Variants of a minibinder against a Vibrio Sel1 repeat protein

Target, a Sel1 repeat family protein from Vibrio: MFSEVLNTTAYELHDNLERLEKEDSCEANYIKGMFYFRGIVFEPDLDLAIKHLTNAGECGNIYAVRQLVSHYFSTLPNSRNALLKWYKTGEALNDPITIGNYAYFLYGEGNYDRAQVISLLKRRLSYTKASLVLPHYTLSRVYEKTDKCKGLYHLQLALENGGVEYVNEYIVRSKGVECTAHTVE

Starting binder, 91 residues: MTWTEKLIKDAKELIEYLKKKIKEGDYDMDEVMKYISGGDLSQDEDFFFKAIILLFLNKENPEKFVKKLLEFAEKELEKLKKKKEEEDKNN

In silico complex, binder last:
Amino acid sequence: MFSEVLNTTAYELHDNLERLEKEDSCEANYIKGMFYFRGIVFEPDLDLAIKHLTNAGECGNIYAVRQLVSHYFSTLPNSRNALLKWYKTGEALNDPITIGNYAYFLYGEGNYDRAQVISLLKRRLSYTKASLVLPHYTLSRVYEKTDKCKGLYHLQLALENGGVEYVNEYIVRSKGVECTAHTVE
Amino acid sequence: MTWTEKLIKDAKELIEYLKKKIKEGDYDMDEVMKYISGGDLSQDEDFFFKAIILLFLNKENPEKFVKKLLEFAEKELEKLKKKKEEEDKNN
């Protein structure tokens, strides 16, 4: 897969490498960042990769934002401030993938702003082109002790979306609980 | 639906979208990239990266960008169909 993308892409880019190296556009920075990150065309260089991806992310390239989030997440805890910057950038760009990951991060740290996490997760849920298991499961845990039925509703939706590993948790949490119309909402 | 099947569906929809844009003479590159960003192909990093390279190469020729992107999408669909055939052999 990767080598086939490289073959067709490198051929078309070959006559434009000098322009790519000189250009400081959002697209050029994203391409250069990925080339340095993956070691494609260029020798791998993480510092240059981050520099170019940062430039691309600051001009609104959501894929650069996603790459930077992934990188800084992998270097926690030292990278926490940079990670939060890029979560907030992706949120401002309304990127649902970054929004979801921001919510999961805040939830995972504990002692989170419940209203903020719920809001982020609901925005993530509006994006149905990626799995809804984790956003539903996370909401089920956020509601678990404050609105048992809403928590069970989302746990059921996580199951319905393919999160079969949560069946036993649903059985335990639903024991002795009677839910009414608000669980449908 | 498998990931490969989702990519096949999205590739077919992208091809129809691009053919419509060509028929209408509507070559708004920003709108095309927003359309791609909303589909499952945008989560295939290799496909999206190639689309960005095509955008870079054809920045000053939107008609050429859209037509080349259509060619790329058609080739990607054929590659995905072959991948699905290989996955089905393992069933």
């Amino acid at each position: 897969m990767f080598s086939e993308v490289l073959n067709t892409t490198a051929y078309e880019l070959h006559d434009n490498l000098e322009r790519l190296e000189k250009e400081d556009s959002c697209e050029a920075n994203y391409i250069k960042g990925m080339f340095y990150f993956r070691g494609i065309v260029f020798e791998p260089d993480l510092d240059l990769a981050i520099k170019h991806l940062t430039n691309a992310g600051e001009c609104g390239n959501i894929y650069a934002v996603r790459q930077l989030v992934s990188h800084y997440f992998s270097t926690l805890p030292n990278s926490r401030n940079a990670l939060l910057k890029w979560y907030k950038t992706g949120e401002a760009l309304n990127d649902p993938i970054t929004i979801g990951n921001y919510a999961y991060f805040l939830y995972g740290e504990g002692n989170y702003d419940r209203a903020q996490v719920i809001s982020l997760l609901k925005r993530r849920l509006s994006y149905t082109k990626a799995s809804l298991v984790l956003p539903h499961y996370t909401l089920s845990r956020v509601y678990e002790k404050t609105d048992k039925c809403k928590g069970l509703y989302h746990l059921q939706l996580a199951l319905e979306n393919g999160g079969v590993e949560y069946v036993n948790e649903y059985i335990v949490r639903s024991k002795g609980v009677e839910c009414t119309a608000h669980t449908v909402e | 639906m498998t990931w490969t099947e989702k990519l096949i569906k999205d590739a077919k929809e992208l091809i129809e979208y691009l053919k419509k844009k060509i028929k209408e003479g509507d070559y708004d590159m920003d709108e095309v990239m927003k359309y791609i960003s909303g589909g499952d192909l945008s989560q295939d990093e290799d496909f999206f990266f190639k689309a960005i390279i095509l955008l870079f190469l054809n920045k000053e020729n939107p008609e050429k960008f859209v037509k080349k992107l259509l060619e790329f999408a058609e080739k990607e669909l054929e590659k995905l169909k072959k991948k699905k055939e290989e996955e089905d052999k393992n069933n």

The site is largely helical. In the starting design, the binder's third helix lays F49, I52, I53 and F56 across a mostly nonpolar surface that includes target L13, L20, Y30, I31, M34 and F35. Salt bridges flank this patch, joining binder E45 to target R38 and binder K59 to target E23 and E27. All structures and binding effects described here are computed rather than measured.

1. The edit is F to Y at position 56, where the phenylalanine nestles among target L13, R19, L20, E23, A28 and I31. Scoring against the target places the variant level with the starting design, which is retained. The tyrosine hydrogen-bonds to target E23 but loses R19 and A28, so gain and loss may cancel.

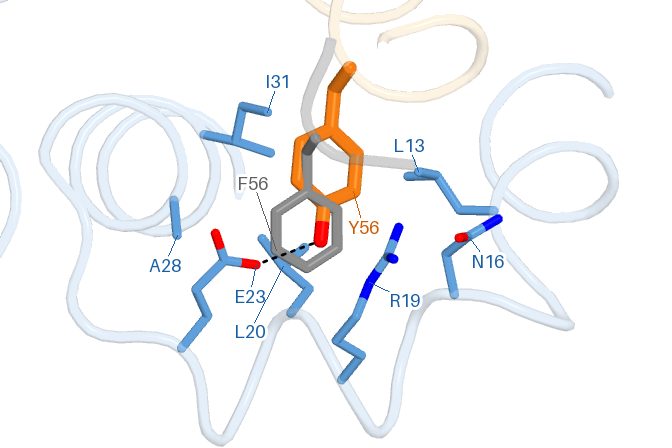
F to Y at position 56, with the old side chain gray, the new one orange and target residues, including L13, E23 and I31, blue. Dashes in these pictures mark polar contacts in a single prediction; only those that persist from model to model count as bonds in the text.

2. The edit is L to Q at position 57, where the end of the third helix meets target E12, L13 and N16. With glutamine, the binder is predicted to bind about as before, and leucine stays. Only the target L13 contact remains, suggesting that the other two contribute little.

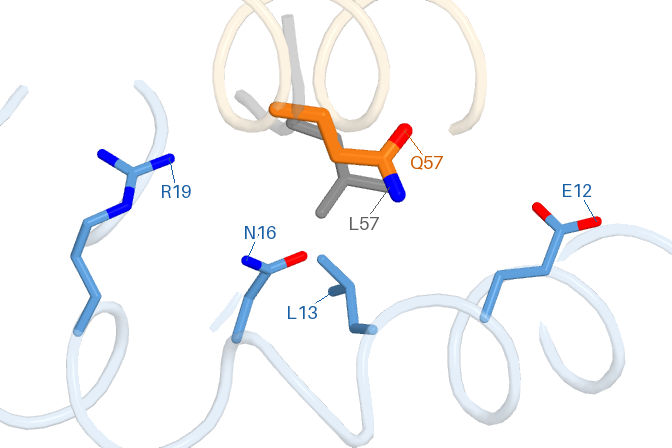
L to Q at position 57, beside target E12, L13, N16 and R19.

3. The edit is L to Y at position 57, replacing the same leucine against target E12, L13 and N16. Introducing tyrosine is expected to lower binding, and it is set aside. The variant cannot be placed reliably on the target, so contacts offer no explanation, though a rigid ring may fit less easily than leucine or glutamine.

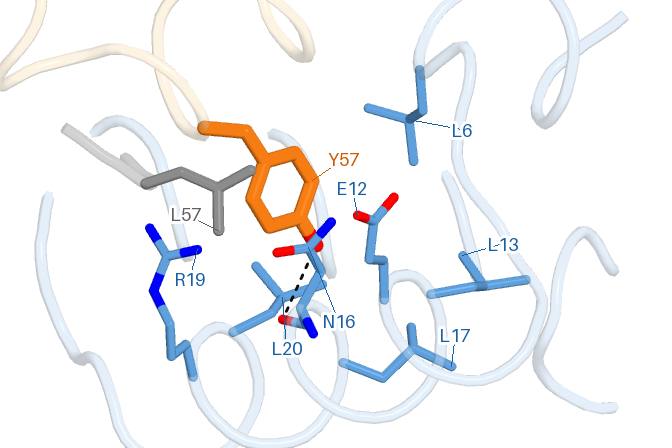
L to Y at position 57, near target E12, L13, N16 and L20.

4. The edits are D to H at position 40, L to Y at position 57 and K to E at position 59. Binder D40 grazes target K129, binder L57 meets target E12, L13 and N16, and binder K59 pairs with target E23 and E27. The prediction places this combination below the best design so far. No dependable binding geometry emerges. Charge repulsion at position 59 could contribute, but the tyrosine is already unfavorable alone.

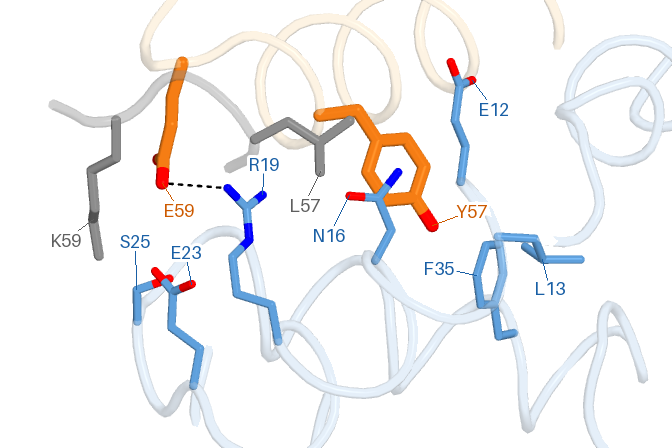
L to Y at position 57 and K to E at position 59, with target L13, N16, R19 and E23.

5. The edit is I to S at position 52, in the third helix, where isoleucine rests on target E27, Y30 and I31. With serine, the binder is predicted to bind more avidly, and the edit is carried forward. Serine still touches target Y30 and I31, while binder S42 gains a hydrogen bond to target Y63 and binder K64 a salt bridge to target E12. The smaller residue may let the helix settle differently, despite some lost packing on target T9 and L13.

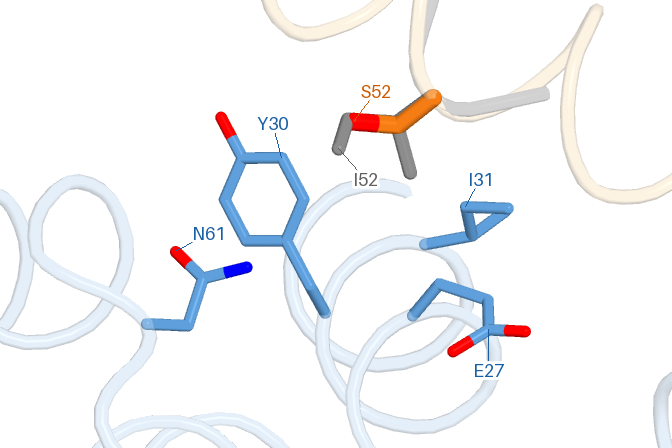
I to S at position 52, with target E27, Y30 and I31.

6. The edit is F to H at position 49, whose ring sits against target Y30, I31, M34 and F35. Introducing histidine is expected to leave binding about the same, so phenylalanine stays. Histidine contacts target L6, M34 and F35, and its flat ring probably fills enough of the same space.

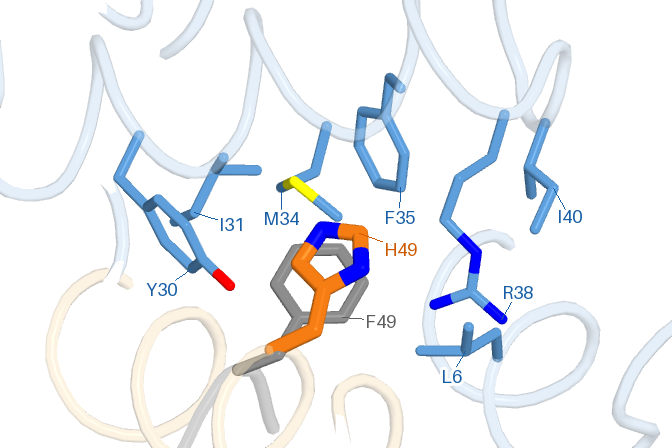
F to H at position 49, among target L6, Y30, I31, M34 and F35.

7. The edit is G to E at position 38, in the second helix, where glycine only brushes target Y127 and K129. Scoring places the variant above the best design so far, and it is adopted. Glutamate lies against target P96 and Y127, and its backbone hydrogen-bonds to that of target A130. Binder K6, Y35 and S37 gain contacts with target S131, K129 and R66, respectively. This broader footing plausibly outweighs the hydrogen bonds lost to target Y63 and Y127.

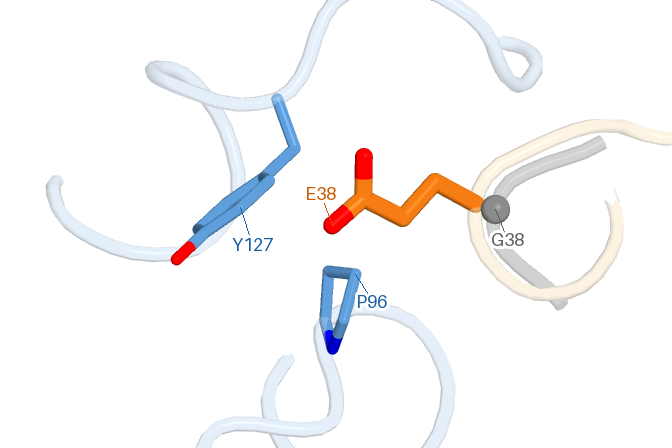
G to E at position 38, near target P96 and Y127, with the old binder superimposed on the new pose.

8. The edit is S to A at position 42, a loop residue now hydrogen-bonded to target R66. With alanine, the binder is predicted to bind less avidly, so serine is kept. Alanine touches target Y63, but the bonds from binder positions 42 and 37 to target R66 both disappear. The serine hydroxyl may help hold this loop in place.

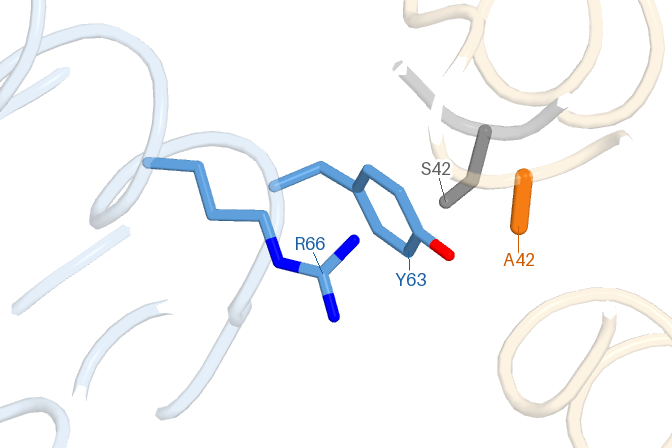
S to A at position 42, beside target Y63 and R66.

9. The edit is S to W at position 42, again replacing the serine bonded to target R66. Introducing tryptophan is expected to lower binding, and it is not retained. The ring leans on target Y63, while binder D10 and Y35 lose their hold on target K129. Added bulk apparently does not replace serine's hydrogen bond.

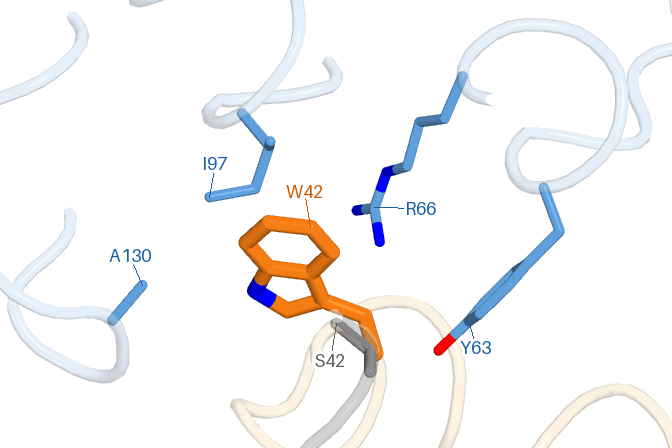
S to W at position 42, with target Y63, R66, I97 and A130.

10. The edit is D to T at position 40. This loop aspartate now lies against target A130 and S131 and hydrogen-bonds to the latter's backbone. The calculation ranks threonine below the best design so far. It bonds to the backbone of target K129 instead, and binder K6, Y35 and S37 lose the contacts gained in step 7, suggesting a less favorable seating of the loop.

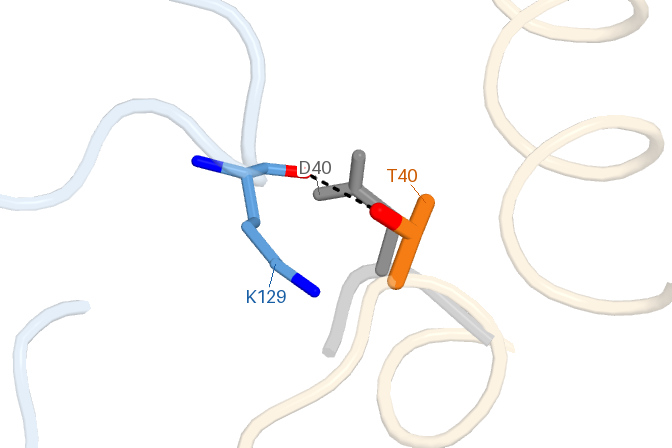
D to T at position 40, near target K129, with the old binder superimposed on the new pose.

11. The edit is D to Q at position 46, a third-helix residue now salt-bridged to target R38. With glutamine, the modelled binder binds less avidly, so aspartate stays. Glutamine finds no lasting partner, and binder E38 loses contact with target Y127 and A130. Removing the negative charge is a likely cause.

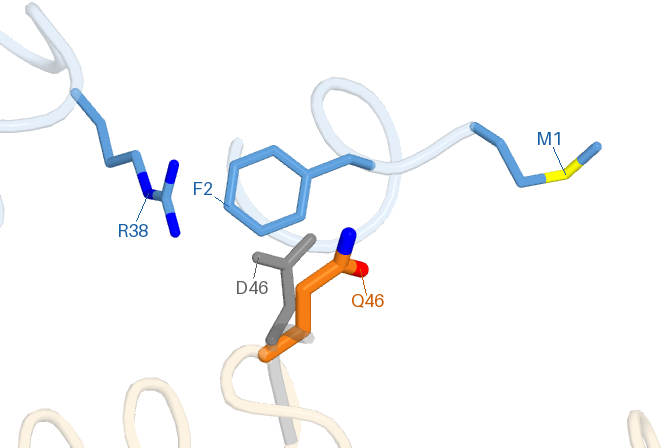
D to Q at position 46, with target M1, F2 and R38.

12. The edits are S to N at position 37, D to A at position 46 and K to H at position 50. The serine's backbone bonds to target R66, the aspartate pairs with target R38, and the lysine touches target M1 and V5. Introducing all three is predicted to lower binding, and none is kept. Asparagine makes no stable contact, alanine touches target M1, and histidine retains only target V5. The lost salt bridge echoes step 11, although the individual effects cannot be separated.

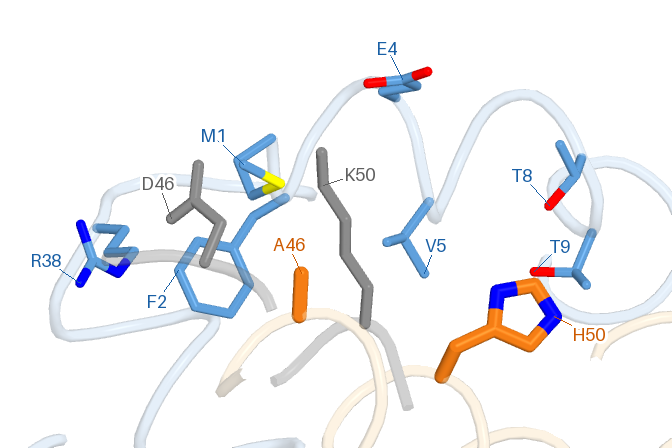
D to A at position 46 and K to H at position 50, with target M1, V5 and R38.

13. The edit is F to D at position 49, replacing the ring that meets target Y30, I31, M34 and F35. Scoring places the variant far below the best design so far. Aspartate hydrogen-bonds to target Y30 and forms a salt bridge with target R38, but the packing is gone. Since histidine is tolerated, this patch seems to need a ring's coverage, which a short, charged group cannot supply.

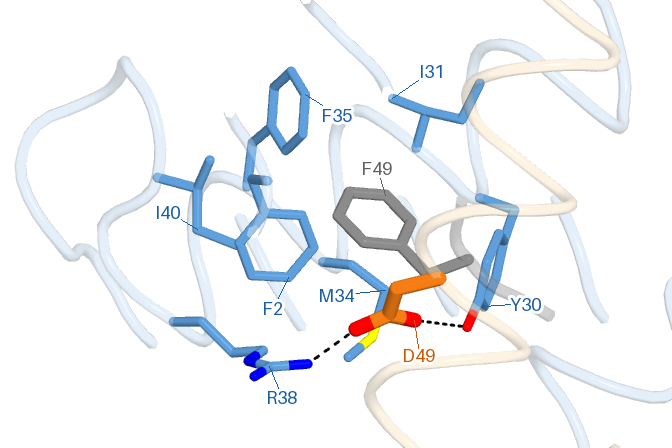
F to D at position 49, among target Y30, I31, M34, F35 and R38.

14. The edit is D to N at position 10, in the first helix, where aspartate forms a salt bridge with target K129. With asparagine, the binder is expected to bind much as before, and aspartate stays. Asparagine has no persistent contact, but binder E38 now pairs with target K129, which may compensate.

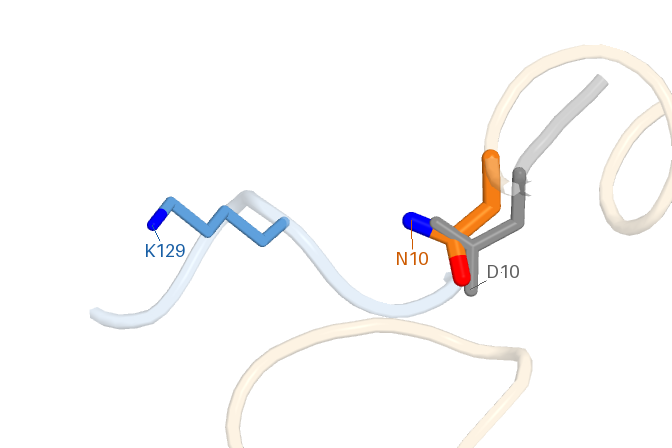
D to N at position 10, near target K129.

15. The edits are K to L at position 6, F to I at position 48 and L to V at position 55. The first-helix lysine hydrogen-bonds to target S131. In the third helix, the phenylalanine touches target Y30 and Y63, and the leucine target E27. Introducing the three is predicted to raise binding greatly, and all are carried forward. Binder L6 rests on target S131, binder I48 on target Y63 and binder V55 on target E27, while binder E13 gains a salt bridge to target K129. Smaller nonpolar side chains may seat the helices better, but these modest contact changes do not fully explain the gain, and no single edit can be credited.

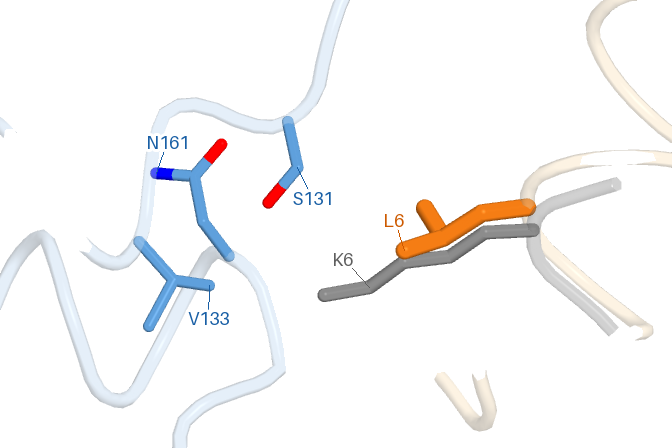
K to L at position 6, with target S131, V133 and N161.

16. The edit is K to E at position 75, a fourth-helix residue with no sustained target contact. The prediction places it level with the best design so far, and lysine stays. Glutamate does not engage the target either, which probably explains why the charge reversal matters little.

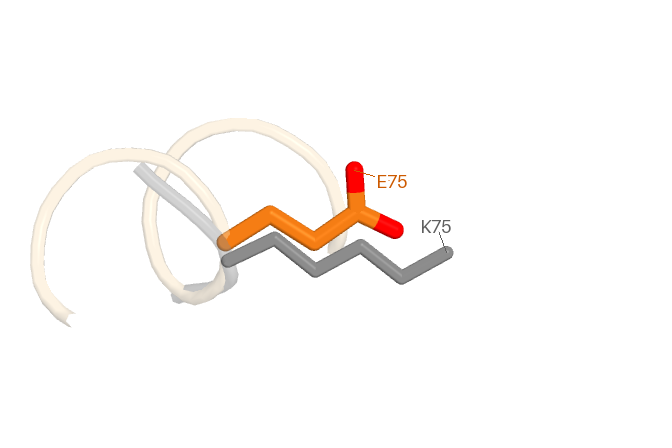
K to E at position 75, with no target residue near enough to draw.

The best design overall comes from step 15 and ranks far above the start in predicted binding, with a confidently modelled interface. It carries K to L at position 6, G to E at position 38, F to I at position 48, I to S at position 52 and L to V at position 55.

Final binder: MTWTELLIKDAKELIEYLKKKIKEGDYDMDEVMKYISEGDLSQDEDFIFKASILVFLNKENPEKFVKKLLEFAEKELEKLKKKKEEEDKNN

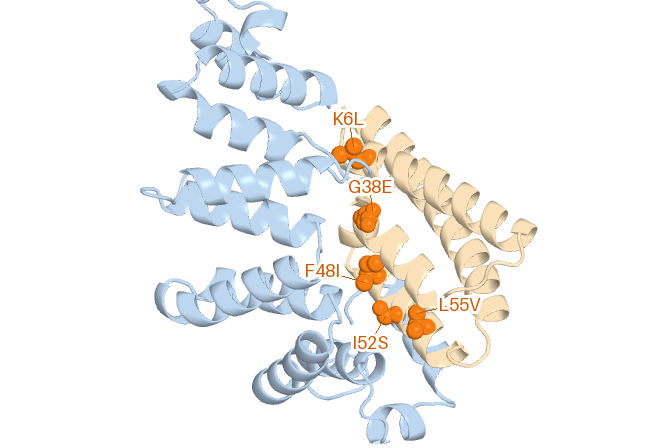
The final complex, with the target pale blue, the binder pale orange and side chains that differ from the start as orange spheres.

The predictions favor a third helix that covers the target's nonpolar patch with rings at binder positions 49 (phenylalanine or histidine) and 56 (phenylalanine or tyrosine). Around these they favor smaller side chains: serine at 52 and, as a set, isoleucine at 48 and valine at 55 with first-helix leucine at 6. Position 57 accepts leucine or glutamine.

Beyond the patch, they favor polar anchors: binder E38 against target P96 and Y127, binder D40 at the backbone of target S131, and binder S42 bonded to target R66. They also favor aspartate at position 46, which pairs with target R38 in earlier variants and hydrogen-bonds to target S3 in the final model. They disfavor tyrosine at binder position 57, threonine at 40, alanine or tryptophan at 42, glutamine at 46 and, most strongly, aspartate in place of the ring at 49.